A tryptophan on a β-strand, with acidic side chains nearby, was the most distinctive residue of the site studied on the [ribosomal protein bS18]-alanine N-acetyltransferase from Paraglaciecola. The binder was a 69-residue miniprotein that met this target with four strands and a C-terminal loop.

Target sequence: MHSTEQPGAWSQAVFSDCLIEPYFAYQLVLDGELQGYYIGLQVLDEITLMDIAICSHYQGQGWGKFLLDDFIEQCRGRNGHEVWLEVRESNIPAINLYSSIGFELIEKRKAYYETNVGSEAALVMRLALRGRRSK

Starting binder sequence: ELYEYNVYTSKEEDEDGTPYYKVRLWEYVWNEELGMFAATKFTLFLFDEDGELLEEYSVSFPPFPPNRI

Modelled complex:
């Protein structure tokens, strides 16, 4: 899960581009203000969580889990069989949240560099949705 | 390094139990503004068990702000 101070105007432009195929996106509005969102990408039965964010003022209050649960429900309703995501290895709260829902680590990739201090990995994680019985 | 990629392969079965392979290709380009290798393209390949290409789907990503993977 990405942490942002506030979903900004350029985040809204990106969000709007993701309202059509192959993307889907939803906003979290709290107190009349946009406070979070997620963006998914679907190719056949493969879904990727491209971005998910909560404004910093609302972090640590369960809204991240709320958004993620909603995203997973969307994936099921879209007949997704599996969900993939990437997360910075230093983002322990997000990793713990993803793990608690059933995402499993698949791989680490070198993704992030800070000037003159080296690199940080991104964790590639996967959740299987296939195999659930329909009632 | 200005370019990276990851490939993930799995063996699957269709509704009839016929095996096929999925190959996921993620392509990344170093983004100076973001300080990271940012995803720029995803390609999904499906192959039959003889290795013949069944389907190929690609999505290129528009210029996104720093909230990209």
């Amino acid at each position: 899960m990405h942490s942002t101070e506030q979903p900004g105007a350029w985040s809204q432009a990106v969000f709007s581009d993701c309202l059509i195929e192959p993307y889907f996106a939803y906003q979290l509005v709290l107190d009349g203000e946009l406070q979070g969102y997620y963006i998914g990408l679907q190719v056949l039965d493969e879904i990727t969580l491209m971005d998910i964010a909560i404004c910093s003022h609302y972090q640590g209050q369960g809204w991240g889990k709320f958004l993620l649960d909603d995203f997973i429900e969307q994936c099921r309703g879209r007949n997704g069989h599996e969900v993939w995501l990437e997360v910075r290895e230093s983002n322990i709260p997000a990793i713990n949240l993803y793990s608690s829902i059933g995402f499993e680590l698949i791989e680490k990739r070198k993704a992030y560099y800070e000037t003159n201090v080296g690199s940080e990995a991104a964790l590639v994680m996967r959740l299987a949705l296939r195999g659930r019985r329909s009632k | 390094e200005l370019y990276e990629y990851n490939v993930y392969t799995s063996k699957e079965e269709d509704e009839d139990g016929t095996p096929y392979y999925k190959v996921r290709l993620w392509e990344y380009v170093w983004n100076e503004e973001l300080g990271m290798f940012a995803a720029t393209k995803f390609t999904l390949f499906l192959f039959d068990e003889d290795g013949e290409l069944l389907e190929e789907y690609s999505v290129s990503f528009p210029p996104f702000p720093p909230n990209r993977i």

At the outset, binder Y8 and R24 lay against that tryptophan, W84, while binder K22 paired with target D45, E46 and E82. The binder's third and fourth strands covered a largely nonpolar surface formed by target P22, Y23, L41, V43, L44 and M50. Each mutant was compared with its parent, the best design at that point. All structures and binding effects described here were predicted by computation, and none was measured experimentally.

## Mutant 1: Y8K/F61W/P65W/N67L

The combination Y8K/F61W/P65W/N67L was predicted to be tolerated, with no net gain, and was not kept. Binder K8 exchanged the tyrosine's hydrogen bond to target E107 for a salt bridge but lost V124, while binder W61 touched target L41 and M50 instead of Y23 and M50. In the binder's loop, previously marginal positions became engaged: W65 met target W10, V14, C18 and Y23, and L67 met target W10 and M50. The pose shifted, and gains may have offset losses.

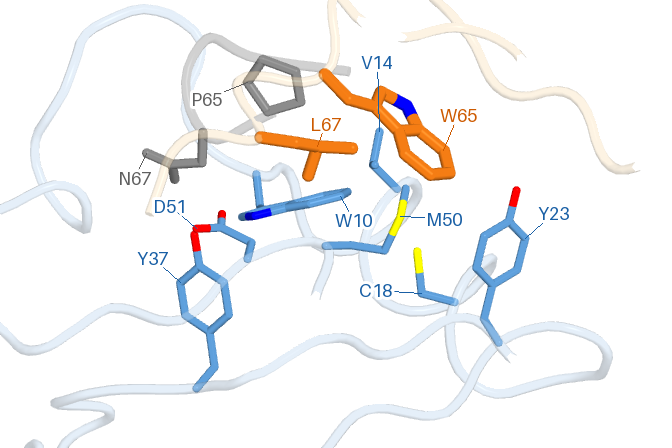
N67L and P65W near target W10, V14, C18, Y23 and M50, with old side chains in gray, new ones in orange and target residues in blue. Here and below, any dashes link polar atoms that lie close in one sampled model; only those that persist from model to model count as bonds in the text.

## Mutant 2: E4M

E4M, in the first strand, left the modelled interaction essentially unchanged, and the parent was retained. Although the binder repositioned, methionine only grazed target R109 and K110, as glutamate had.

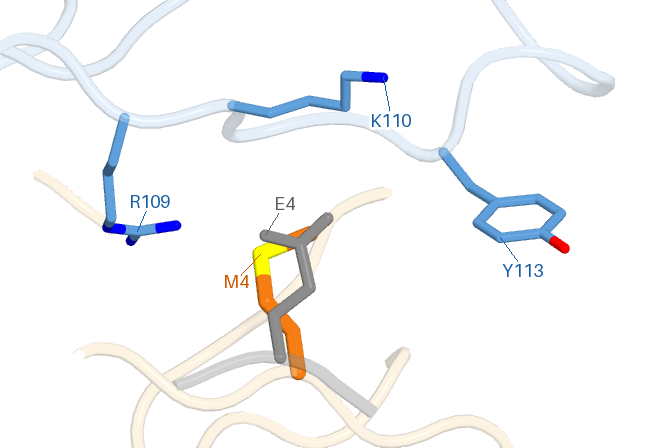
E4M beside target R109, K110 and Y113.

## Mutant 3: P66L

With P66L the modelled interaction became stronger, and this mutant became the parent. The loop proline had made no lasting contact, whereas leucine rested on target M50; binder I69 also reached target H2. A larger nonpolar side chain probably helped the loop cover the surface around the methionine.

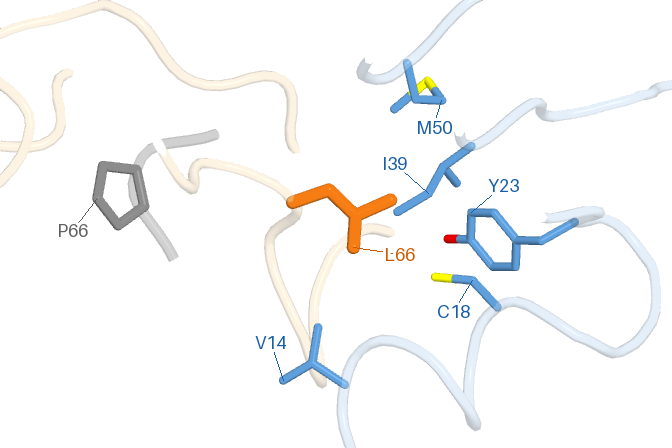
P66L near target C18, Y23 and M50, with the old binder laid onto the new pose.

## Mutant 4: L66W

L66W was predicted to be tolerated but offered no advantage, so leucine stayed. Tryptophan kept the contact with target M50 and extended to C18 and Y23, and binder F64 met target W10. Leucine had apparently already supplied most of the benefit available from nonpolar bulk here.

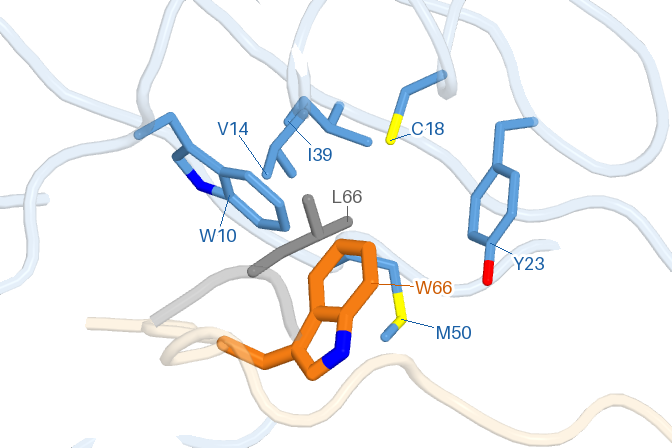
L66W among target V14, C18, Y23, I39 and M50.

## Mutant 5: R24F

The modelled interaction held steady with R24F, which was not adopted. This second-strand position still lay against target E46 and W84, but its salt bridge to E46 disappeared, as did that between binder K22 and target E82. Aromatic packing and new hydrogen bonds, from binder N6 to target E107 and binder E12 to target H81, may have compensated.

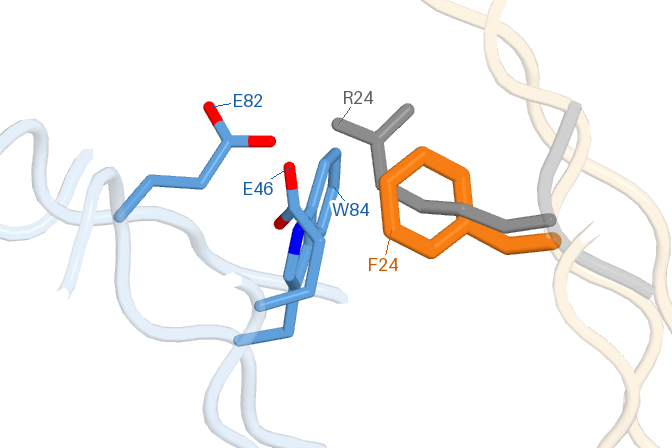
R24F with target E46, E82 and W84.

## Mutant 6: K22E

K22E was predicted to be severely damaging and was discarded. The parent's second-strand lysine had formed salt bridges with target D45, E46 and E82, whereas the mutant could not be placed reliably on the target. Repulsion between the new carboxylate and this acidic cluster was the likely cause.

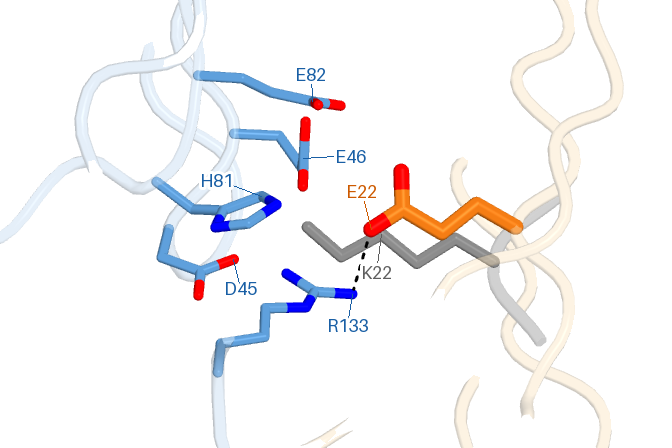
K22E and target D45, E46 and E82.

## Mutant 7: E12V

E12V made no appreciable difference to the modelled interaction, and the parent stood. The first-strand glutamate had been close to the like charge of target E82, while valine had no consistent partner. Removing that apparent repulsion brought no net benefit, although contacts also changed elsewhere, including the loss of a backbone hydrogen bond between binder F37 and target Y112.

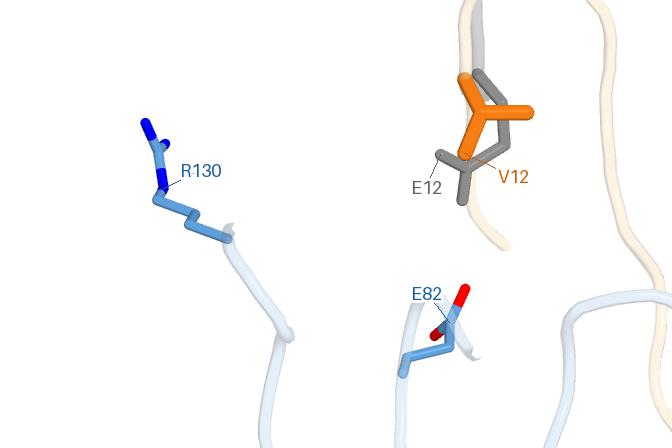
E12V near target E82 and R130.

## Mutant 8: K22H/R24H/L66E/I69Y

With K22H/R24H/L66E/I69Y the modelled interaction became far weaker, and the set was dropped. No dependable pose emerged. In the parent, K22 and R24 had paired with the target's acidic cluster, L66 had touched target M50, and I69 target H2. Substituting mostly neutral histidines for the cations and charging a nonpolar contact were both plausible causes, but their effects could not be separated.

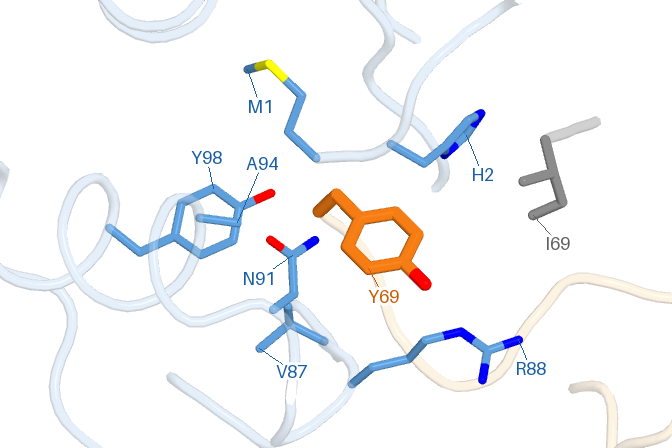
I69Y near target H2, V87, N91 and Y98, with the mutant laid onto the earlier design's pose.

## Mutant 9: F37L

F37L, in the third strand, was predicted to be advantageous and was carried forward. Phenylalanine had lain against target Y112 and shared a backbone hydrogen bond with it; the leucine's backbone bonded to target R109 and A111 instead. As the pose shifted, binder M36 settled on target Y112 and binder L66 on target R88 and A122. The benefit may have come from this reseating more than from the leucine side chain itself.

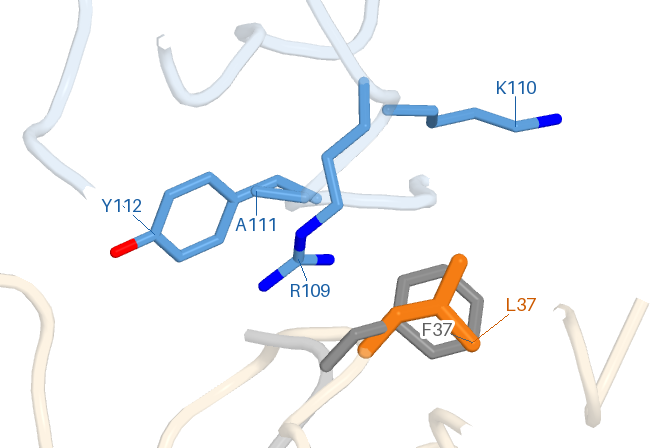
F37L alongside target R109, K110, A111 and Y112.

## Mutant 10: E1N/N6R/M36Y/Y57H

E1N/N6R/M36Y/Y57H strengthened the modelled interaction, and all four mutations entered the parent. Binder N6 had only brushed target E107 and R109, whereas R6 formed a salt bridge with E107. Binder Y36 preserved the contact with target Y112, binder H57 preserved those with target V43 and L44, and the first residue remained unengaged. The new ion pair was an attractive explanation, but no mutant tested it alone.

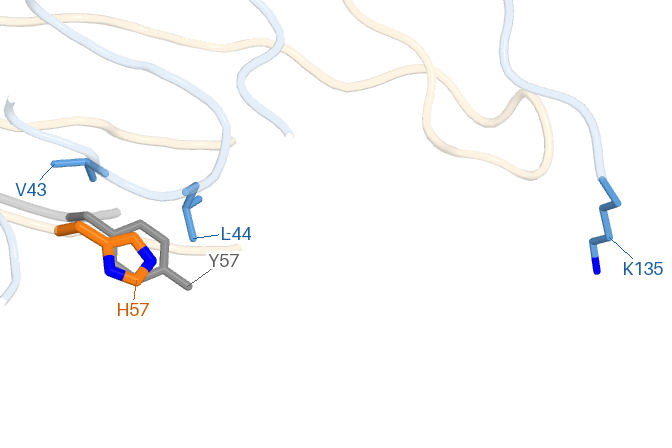
Y57H with target V43, L44 and K135.

## Mutant 11: W26F

W26F was predicted to be tolerated, without improvement, and tryptophan was retained. The second-strand side chain exchanged contact with target T48 for contact with target W84, suggesting that either aromatic ring could find a comparable surface.

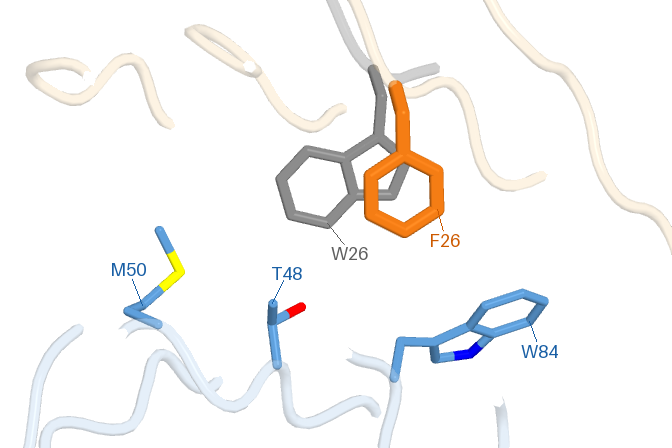
W26F near target T48, M50 and W84.

## Mutant 12: P63A

The modelled interaction grew stronger with P63A, which joined the parent. Proline had scarcely reached target W10, and alanine made no stable contact, so the effect was probably indirect. Farther along the loop, binder R68 gained packing against target A53 and a backbone hydrogen bond with I54, while binder I69 left target G64 and L97 and met I54. Removing proline's backbone constraint may have let the tail lie better along this target strand.

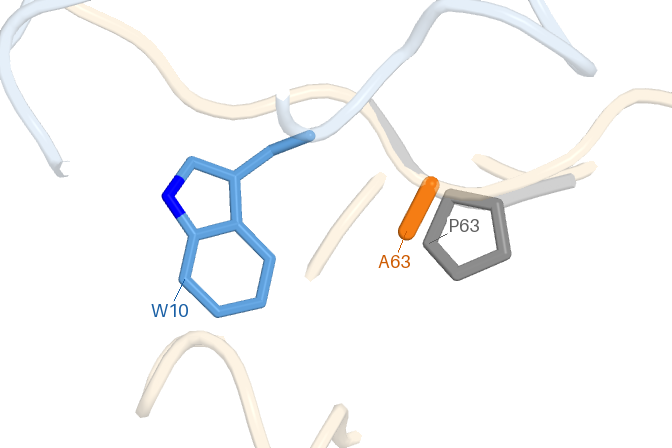
P63A and target W10.

## Mutant 13: L46K

L46K was predicted to be damaging and was rejected. Like leucine, the third-strand lysine touched target L44, and it added a salt bridge to target D45. The tail also rearranged, with binder R68 losing its backbone bond to target I54. The ion pair evidently did not repay the cost, which may have arisen from that rearrangement or from placing a charge against a nonpolar surface.

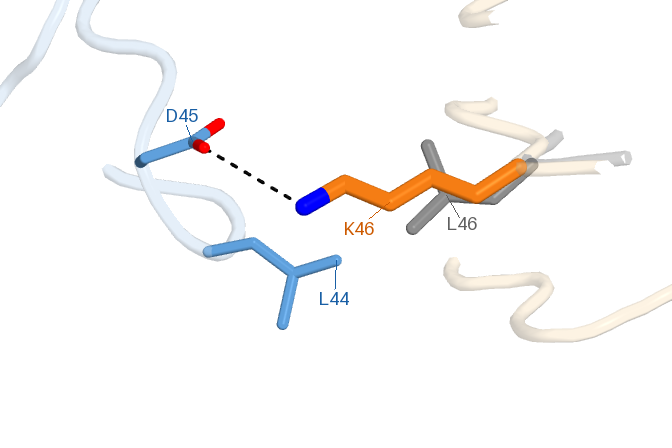
L46K beside target L44 and D45.

## Mutant 14: W30G

W30G made the modelled interaction much weaker, so the parent was kept. The second-strand tryptophan had rested against target Y113, and glycine offered no replacement. Packing between binder L37 and target A111 was also lost, along with some loop contacts. Besides removing a broad aromatic surface, glycine may have loosened the strand that supported this part of the interface.

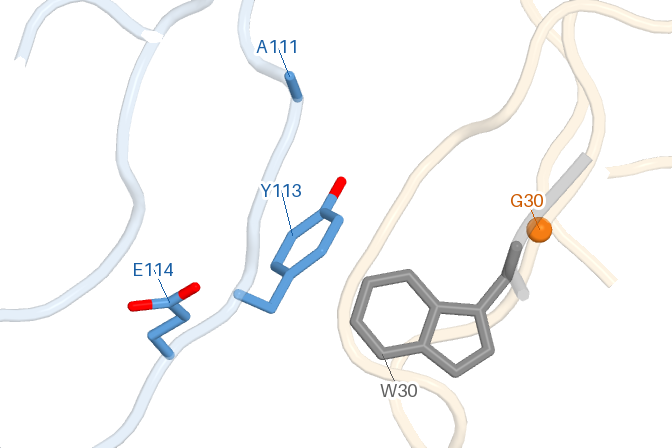
W30G with target A111, Y113 and E114.

## Mutant 15: I69T

At the C-terminus, I69T weakened the modelled interaction and was not retained. Isoleucine had nestled among target I52, A53, I54 and Y98, while threonine made only glancing contact with target N91. Neighbouring binder R68 lost its hydrogen bond to target Y37 and its salt bridge to D51. The smaller, more polar residue seemed unable to hold the tail in this hydrophobic patch.

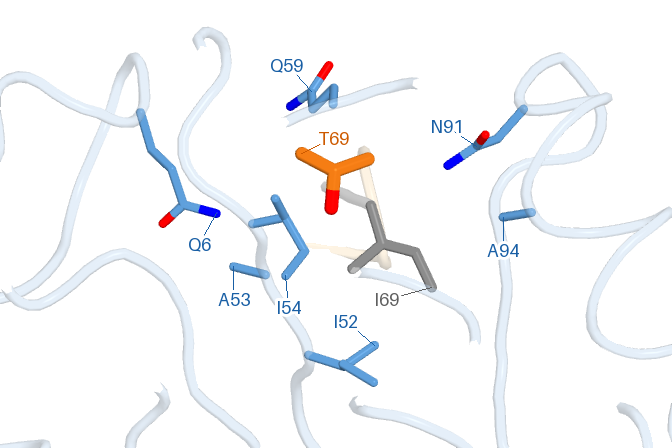
I69T near target I52, A53, I54 and N91.

## Mutant 16: Y36F

Y36F was predicted to be tolerated but no better, and tyrosine remained. Both rings lay against target A111 and Y112, which implied that the hydroxyl contributed little at this third-strand position.

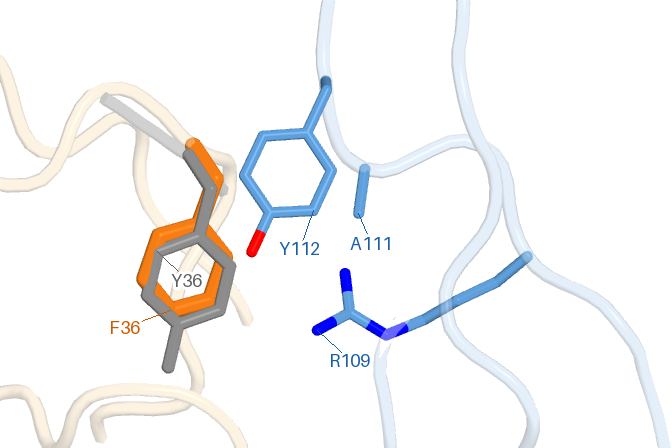
Y36F beside target R109, A111 and Y112.

## Mutant 17: N1F/E12A/R24Q/A39E

The set N1F/E12A/R24Q/A39E was predicted to be strongly damaging and was discarded. Binder Q24 stayed against target W84, but hydrogen bonds replaced the arginine's salt bridges to target E46 and E82, and binder K22 lost its pairing with E82. Binder F1, A12 and E39 made no persistent contacts. Poorer charge pairing may have contributed, yet R24F had been tolerated in an earlier parent, so the loss of arginine could not be assumed to explain the result.

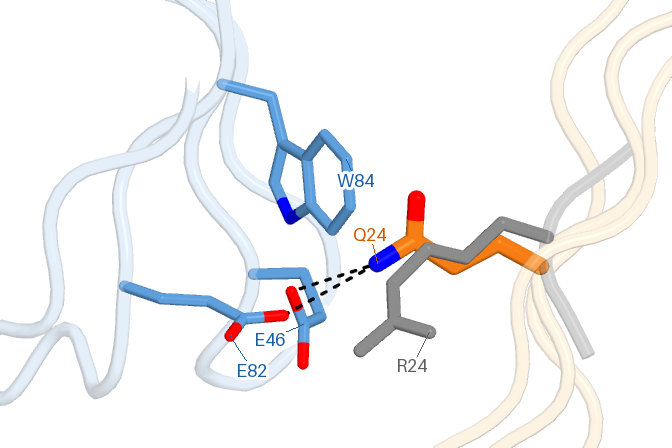
R24Q with target E46, E82 and W84.

## Mutant 18: E12L/K22A/Y36K/R68H

E12L/K22A/Y36K/R68H left the modelled interaction far weaker, and none of these mutations was kept. In a shifted pose, binder L12 touched target E82, but binder A22 lacked the lysine's salt bridges. Binder K36 sat near the like charge of target R88, whereas tyrosine had covered target A111 and Y112. Binder H68 contacted target H2 and D51 without the arginine's bonds to Y37, D51 and I54. The result was consistent with a need for lysine at position 22, without isolating it.

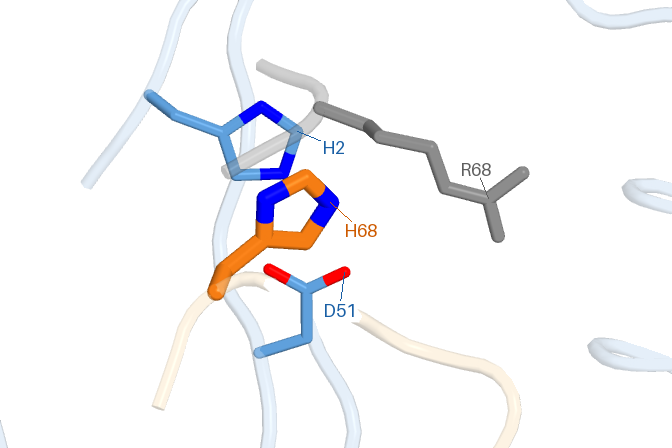
R68H near target H2 and D51, with the old binder laid onto the new pose.

## Mutant 19: F61I

F61I, in the fourth strand, was predicted to be highly damaging, and phenylalanine stayed. The ring had spanned target Y23, L41 and M50, whereas isoleucine reached only M50. The loop also lost contacts with target Y37, V87 and N91, despite gaining others. Since tryptophan had been tolerated here within the first mutant, the patch appeared to suit a broad aromatic ring better than a branched aliphatic group.

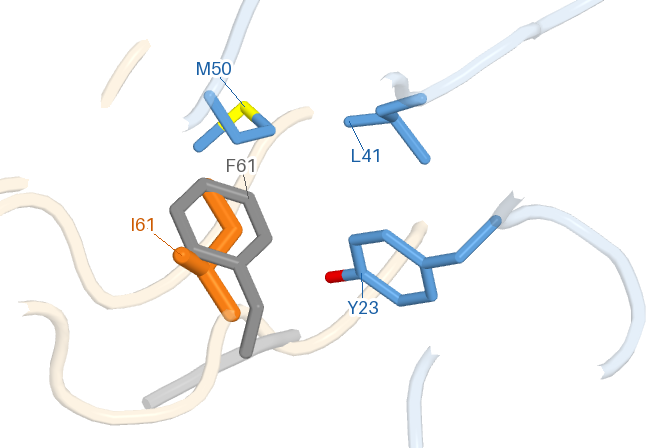
F61I among target Y23, L41 and M50.

## The final design and the preferences of the site

The best design overall was mutant 12, which carried E1N/N6R/M36Y/F37L/Y57H/P63A/P66L relative to the starting binder. Its modelled interaction was far stronger than at the start, and its interface was predicted with confidence.

Final binder sequence: NLYEYRVYTSKEEDEDGTPYYKVRLWEYVWNEELGYLAATKFTLFLFDEDGELLEEHSVSFPAFPLNRI

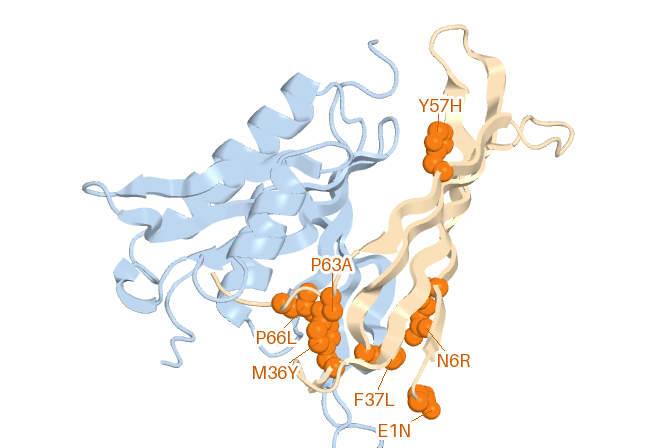
The whole final complex, with the target in pale blue, the binder in pale orange and side chains that differ from the start as orange spheres.

The predictions favored a binder that combined well-placed positive charge with aromatic packing. Lysine at binder position 22 faced target D45, E46 and E82, and every mutant lacking it fared far worse. Arginine at 24 supported it, although phenylalanine was tolerated there, and arginine at 6, paired with target E107, belonged to an advantageous set. Large aromatic residues were favored at binder position 30, against target Y113, and at 61, across target Y23, L41 and M50. Positions 26 and 36 each accepted either ring tested, while leucine was preferred to phenylalanine at 37.

In the binder's loop, the predictions favored alanine over proline at 63, a sizeable nonpolar residue at 66, and isoleucine at 69 against target I52, A53, I54 and Y98, with binder R68 bonded alongside. The changes to avoid were an acid at 22, a lysine at 46 against target L44, and smaller replacements such as glycine at 30, isoleucine at 61 or threonine at 69. An added contact or salt bridge did not by itself ensure a stronger modelled interaction.